# Mutating a nanobody against FliJ

The target is the flagellar protein FliJ from Gammaproteobacteria.

Target sequence: MAEHGALATLKDLAEKEVEDAARLLGEMRRGCQQAEEQLKMLIDYQNEYRNNLNSDMSAGITSNRWINYQQFIQTLEKAITQHRQQLNQWTQKVDIALNSWREKKQRLQAWQTLQERQSTAALLAENRLDQKKMDEFAQRAAMRKPE

Starting nanobody, numbered sequentially along the chain: EVQLVESGGGLVQAGDSLRLSCTASGRTSSIKVVAWFRQAPGKEREFVSVILWGLGVTDYADSVRGRFSISADSAKNTVYLQMNSLKPEDTAVYYCAVSLSRSKRPLWDLSAWDHWGQGTQVTVSS

All structures and mutation effects described here come from computation, not from experiments.

## G54->R + R102->P + W108->R + A112->G

What happens when one CDR2 residue and three CDR3 residues change together?

Result: Predicted affinity is about the same, so the starting design remains the running best. P102 still rests against the target's Y45 but loses the arginine's salt bridges to D44 and E48. R108 trades tryptophan's packing on target Y49, N68 and Y69 for a hydrogen bond to Q71. R54 only grazes the target, and G112 has no steady contact. New packing by binder L52 on target F72, and V57 on A79, may offset the losses.

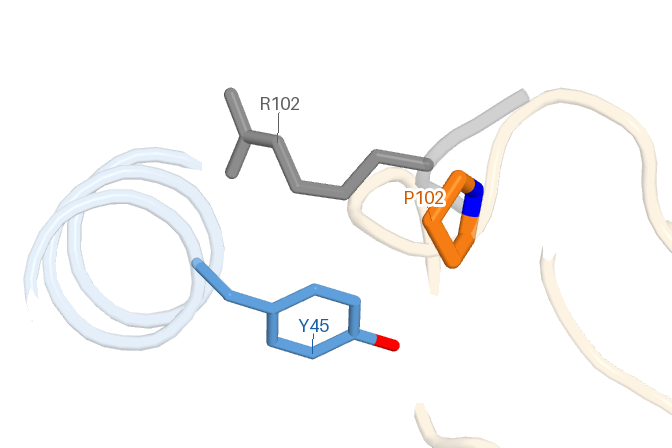
R102->P near target Y45, with the old binder overlaid on the new pose, the old side chain gray, the new one orange and target residues blue. Here and below, any dashes link polar atoms that lie close in one sampled model; the discussion ignores those that don't recur across predictions.

## K104->L + P106->V

How does CDR3 fare with two new branched, nonpolar side chains?

Result: Binding is predicted to be essentially unchanged, and neither mutation is kept. The pose shifts, and L104 nestles against target Y45, Y49 and F72, a natural setting for leucine, in place of a backbone hydrogen bond to N52. However, V106 loses proline's contact with target Y69, and binder R102 loses its salt bridge to E48. The changes appear to cancel.

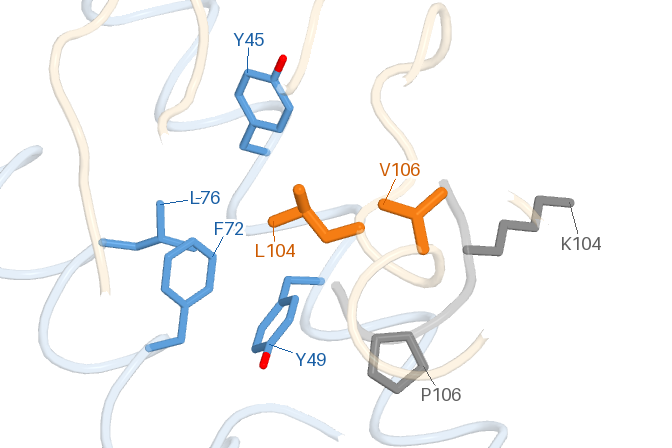
K104->L + P106->V with target Y45, Y49, F72 and L76, the old binder overlaid on the new pose.

## L52->P + R102->S

Can proline in CDR2 and serine in CDR3 stand in for longer residues?

Result: This is a large predicted loss, and the pair is dropped. In the running best, both L52 and R102 lie against target Y45. Serine is too short to replace arginine there, and proline may distort CDR2. The variant has no reliable pose, so these explanations are inferences.

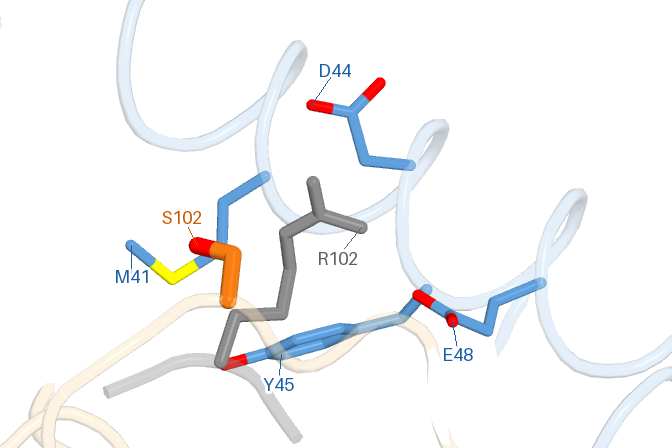
R102->S beside target M41, D44, Y45 and E48.

## D59->I + R102->L

What if a charged residue in each of CDR2 and CDR3 becomes hydrophobic?

Result: Predicted affinity is lower, and the running best stays. Isoleucine seems a reasonable partner for target F72, which D59 touches, but leucine cannot form R102's salt bridges to target D44 and E48. The variant cannot be placed with confidence, and since the first variant tolerates losing those bridges, they may not be the whole explanation.

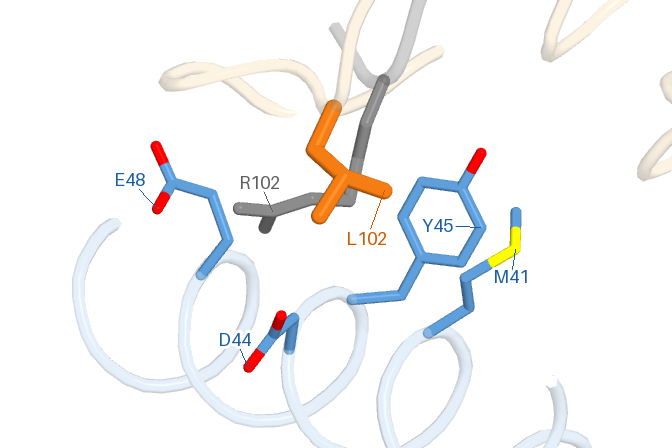
R102->L beside target M41, D44, Y45 and E48.

## V33->I + L55->G + R102->F + L107->V

How does the nanobody respond to resizing side chains in all three CDRs?

Result: The combination is predicted to weaken binding and is set aside. Glycine removes the side chain with which L55 covers target Q38, M41 and L42, while valine shortens L107's reach toward F72. F102 gives up a positive charge, and I33 adds bulk near target Y45. Lost packing is a plausible cause, though no dependable pose confirms it.

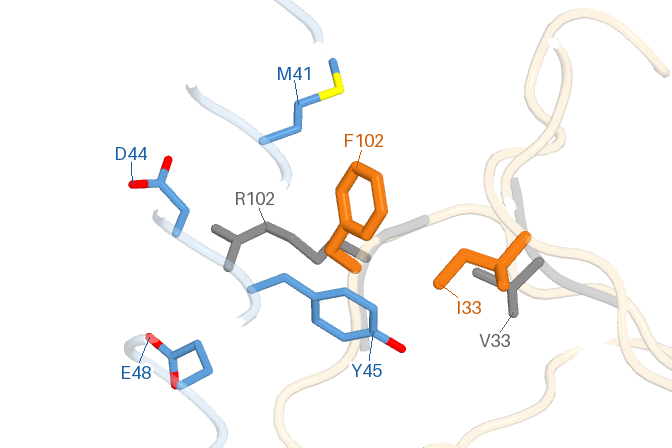
R102->F + V33->I with target M41, D44, Y45 and E48.

## L52->A + R102->E

What does trimming a CDR2 leucine and reversing a CDR3 charge do?

Result: These mutations are expected to reduce affinity sharply and go no further. The pose is uncertain, but in the original arrangement E102 would face the target's D44 and E48, turning attraction into repulsion. Alanine would also remove much of L52's contact with target Y45.

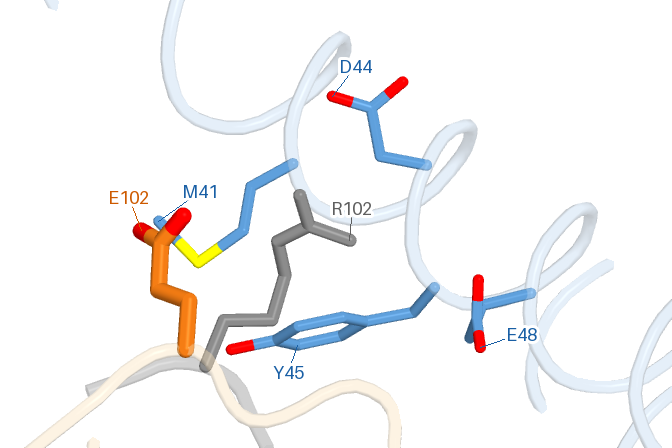
R102->E beside target M41, D44, Y45 and E48.

## D59->L + L107->E

What if an acid moves from CDR2 to CDR3, and a leucine the other way?

Result: The swap is a predicted loss and is not adopted. Both original residues touch target F72, and L107's backbone also hydrogen-bonds to Y49. No convincing pose emerges. A carboxylate among those rings would probably shed water without finding a charged partner, which could outweigh any benefit from L59.

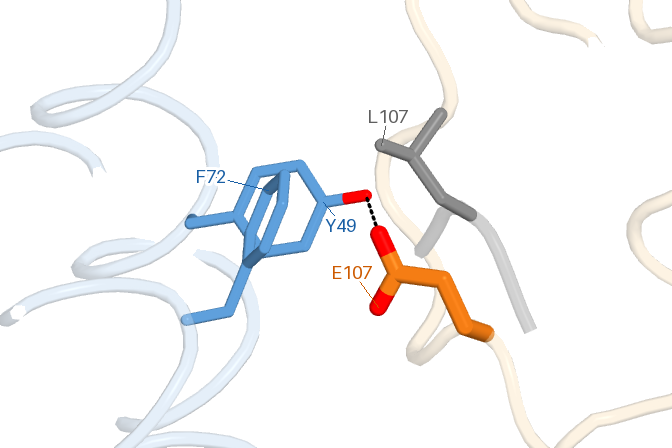
L107->E beside target Y49 and F72.

## V57->W + D59->M + K104->L + L107->Y

How do four hydrophobic or aromatic replacements across CDR2 and CDR3 perform?

Result: They are predicted to diminish binding greatly, leaving the running best in place. V57 lightly touches target L42, F72, T75, L76 and A79, and tryptophan may be too bulky there, especially with M59 and Y107 also near F72. L104 appears earlier in a neutral variant. With the pose unresolved, no single mutation can be blamed.

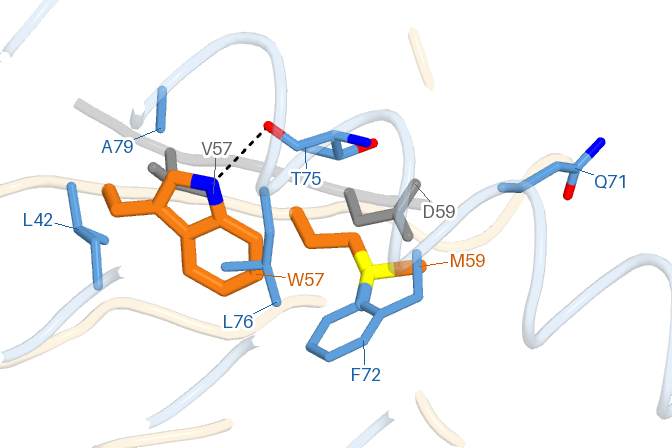
V57->W + D59->M with target L42, Q71, F72, T75, L76 and A79.

## L52->E + D59->E

Do two glutamates suit CDR2?

Result: Predicted affinity falls, and both are discarded. L52 lies against target Y45 and D59 against F72. Lengthening D59 preserves its charge, whereas E52 puts a new charge where a nonpolar side chain meets a ring. That looks like the more costly change, although there is no trustworthy pose to check.

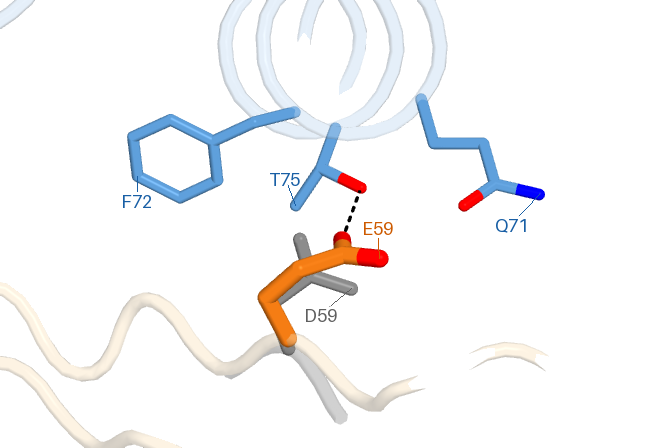
D59->E beside target Q71, F72 and T75.

## S99->D + L107->G + D109->E + S111->E

What comes of a more acidic CDR3 with an extra glycine?

Result: This variant is expected to reduce affinity and is not retained. Its binding position is unclear. In the running best, S99, D109 and S111 make no lasting target contact, while L107 leans on target F72. Glycine removes that side chain and may loosen the loop, though the added charges could also matter.

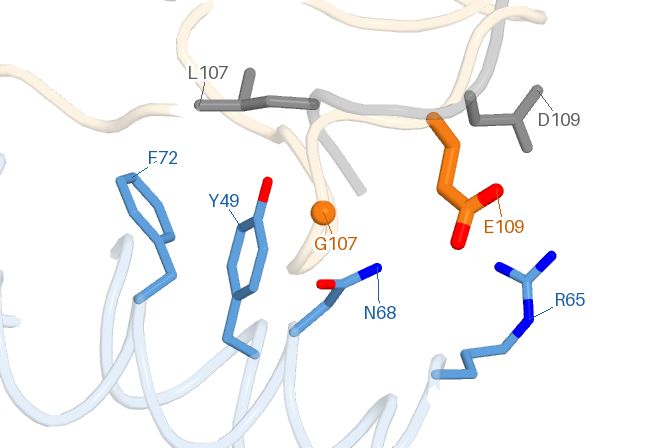
L107->G + D109->E with target Y49, R65, N68 and F72, the variant overlaid on the earlier design's pose.

## G54->R + L55->R + K104->Y + L107->I

What is the effect of adjacent arginines in CDR2 alongside two CDR3 mutations?

Result: Predicted affinity is far lower, so nothing carries forward. R54 is tolerated in the first variant, which makes R55 more suspect: it brings charge to leucine's largely greasy patch of target Q38, M41 and L42. Y104 and I107 might also disturb CDR3's backbone hydrogen bonds to target N52 and Y49. The model gives no firm pose to settle this.

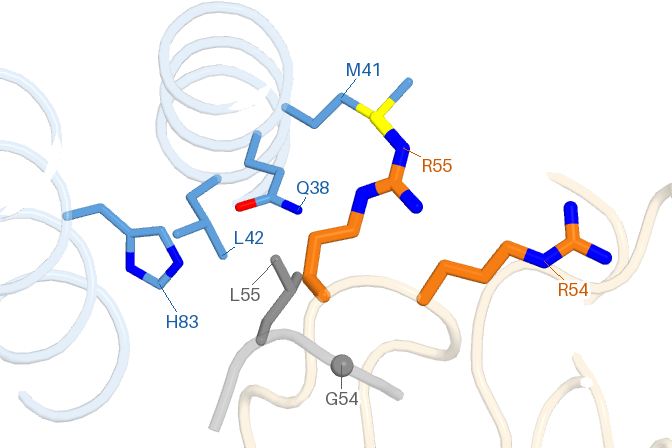
L55->R + G54->R with target Q38, M41, L42 and H83.

## L55->F + P106->L

How do larger nonpolar residues fare in CDR2 and CDR3?

Result: The pair is predicted to weaken binding and is left behind. A rigid phenyl ring may fit target M41 and L42 less well than leucine does. Replacing P106, which touches target Y69, also frees the loop's backbone, although the earlier V106 variant shows no net loss. Lacking a reliable pose, the cause stays open.

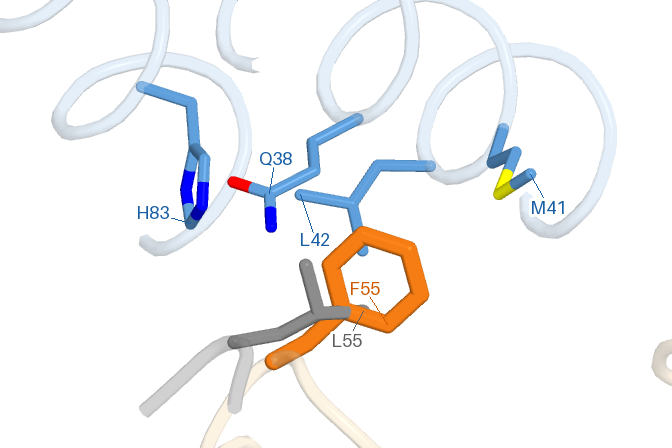
L55->F beside target Q38, M41, L42 and H83.

## L52->N + G54->A + R102->N + S103->L

What do two asparagines, an alanine and a leucine bring to CDR2 and CDR3?

Result: They give a large predicted loss, and the running best is still the starting design. Both residues that cover target Y45, L52 and R102, become short polar amides. A54 and L103 alter positions with little or no target contact. The pose is again uncertain, but every variant changing 52 and 102 together fares very poorly, suggesting that Y45 needs covering.

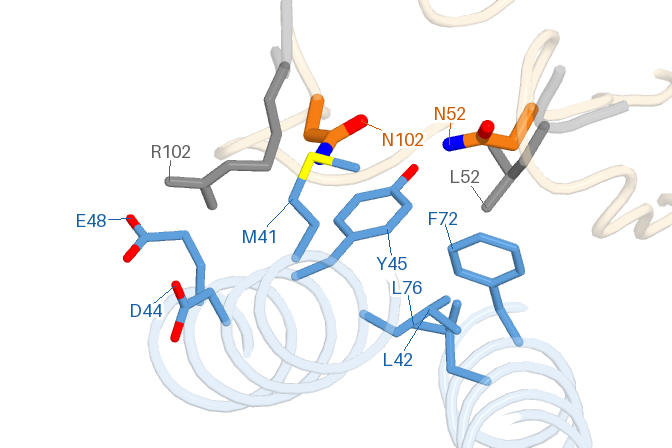
R102->N + L52->N with target M41, L42, D44, Y45, E48, F72 and L76.

## D59->F + L107->Y

What happens with one new aromatic ring each in CDR2 and CDR3?

Result: The pair is predicted to strengthen binding and becomes the running best. Where D59 meets only target F72, F59 spreads across Q71, F72 and T75. Y107 keeps the backbone hydrogen bond to target Y49 and the contact with F72, and now packs against Y49 as well. Binder W108 exchanges its contact with Y49 for one with the target's R65. Flat rings probably complement this aromatic surface, though the two mutations' contributions cannot be separated.

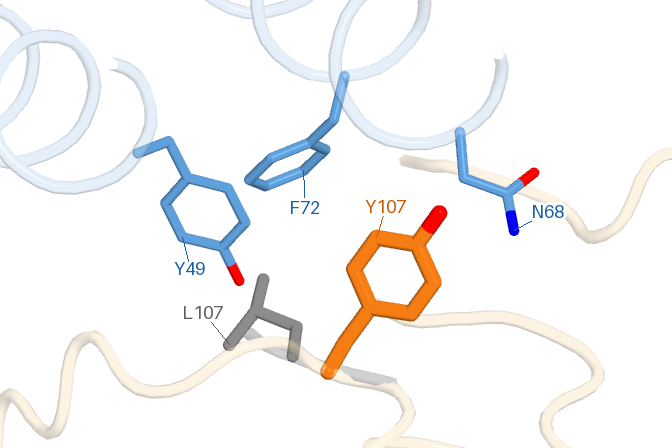
L107->Y beside target Y49, N68 and F72.

## V33->A + Y107->F

What follows from shrinking a CDR1 valine and removing a CDR3 hydroxyl?

Result: This is a predicted gain, and both mutations enter the running best. The mutated residues' own contacts do not explain it: A33 still brushes target Y45, and F107 holds Y49 and F72 as tyrosine does. Elsewhere, binder L55 reaches target Y45, and P106 and W108 settle on Y49, with W108 leaving the target's R65. The smaller residues may let the loops sit closer.

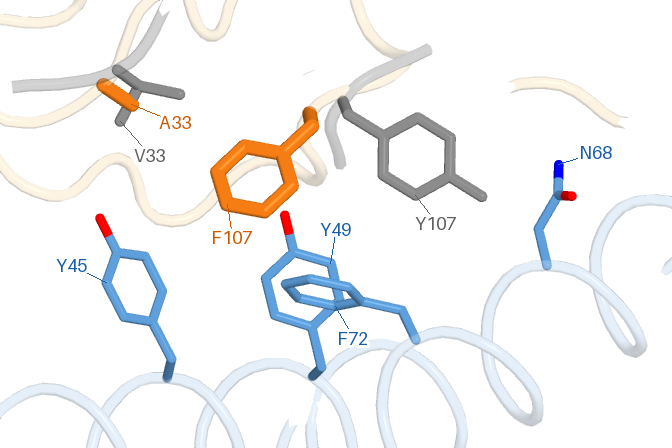
Y107->F + V33->A with target Y45, Y49, N68 and F72.

## F107->Y + D109->E

What if CDR3 regains the hydroxyl and carries a longer acid?

Result: Predicted affinity hardly moves, so the running best keeps F107 and D109. Y107 hydrogen-bonds to target Y45 and packs against it, but gives up packing on Y49 and F72. Unlike the shorter aspartate, E109 reaches the target's R65 to form a salt bridge. Binder R102 no longer packs on target D44. The new polar contacts may only just repay the lost packing.

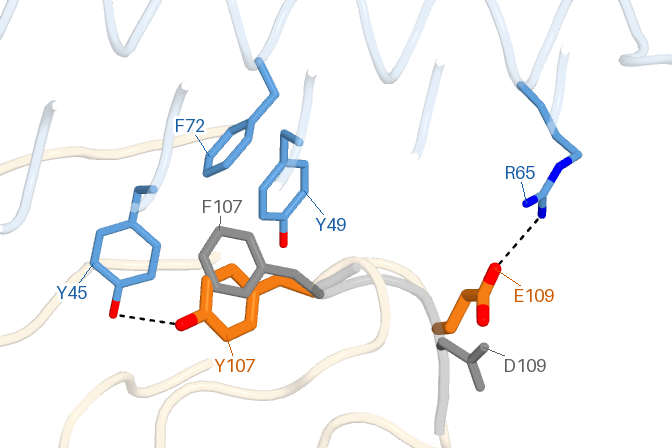
F107->Y + D109->E with target Y45, Y49, R65 and F72.

## R105->H + F107->Y + D109->E + S111->G

How do those same mutations behave with a histidine and a glycine added to CDR3?

Result: Together they are expected to enhance affinity, and all four join the running best. The Y107 hydrogen bond to target Y45 and the E109 salt bridge to target R65 return, and this time Y107 also packs on Y49. Binder P106 gains contact with target R65, and W108 with F72, while R102 lets go of D44 and K104 of N52. Only H105 and G111 distinguish this variant from the previous one. H105 merely skims target Y49 and G111 has no steady contact, so they probably act through loop shape.

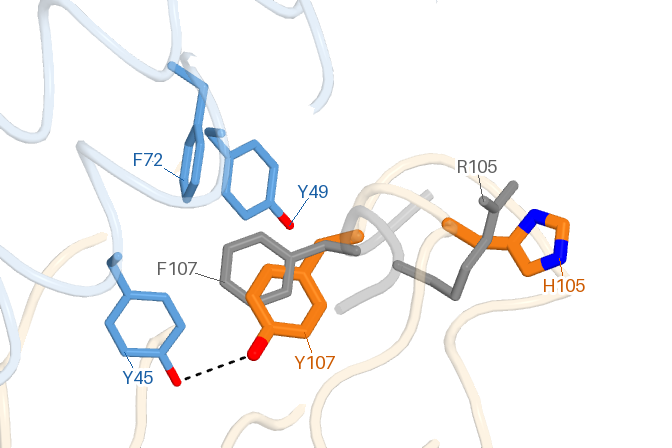
F107->Y + R105->H with target Y45, Y49 and F72.

## The final design

The best design overall carries V33->A + D59->F + R105->H + L107->Y + D109->E + S111->G. Its predicted affinity is far higher than the starting nanobody's, and its modelled interface is moderately confident.

Final sequence: EVQLVESGGGLVQAGDSLRLSCTASGRTSSIKAVAWFRQAPGKEREFVSVILWGLGVTFYADSVRGRFSISADSAKNTVYLQMNSLKPEDTAVYYCAVSLSRSKHPYWELGAWDHWGQGTQVTVSS

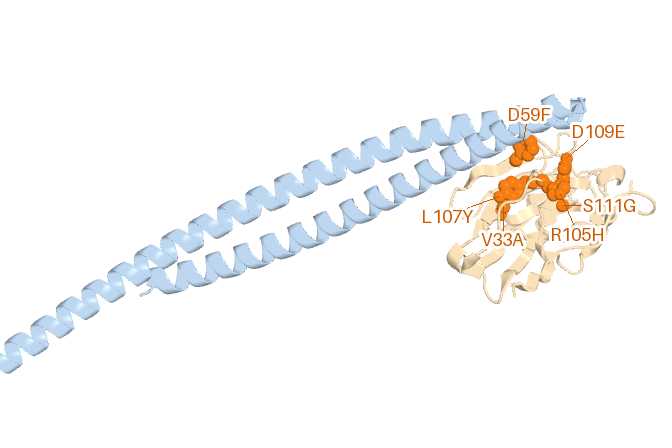
The final complex, with the target pale blue, the binder pale orange and side chains that differ from the start as orange spheres.

## What FliJ wants from a binder

The predictions favor covering the target's helical aromatic patch of Y45, Y49, Y69 and F72 with rings and well-fitted nonpolar side chains. On the binder, that means phenylalanine at 59 against F72, tyrosine or phenylalanine at 107 with its backbone bonded to Y49, and P106 and W108 against Y49 and Y69. Leucine suits 52, on Y45, and 55, on M41 and L42.

Around this patch, the preferred design pairs binder R102 with target E48 and binder E109 with target R65, while the binder's own framework R65 hydrogen-bonds to target Q71. Salt bridges alone do not guarantee a predicted gain. Alanine at 33, histidine at 105 and glycine at 111 appear to help indirectly.

The predictions disfavor replacing binder L52 or L55, shrinking or charging 107, placing an acid at 102 and crowding 57 with tryptophan. Every variant combines mutations, so these preferences are inferred from combinations.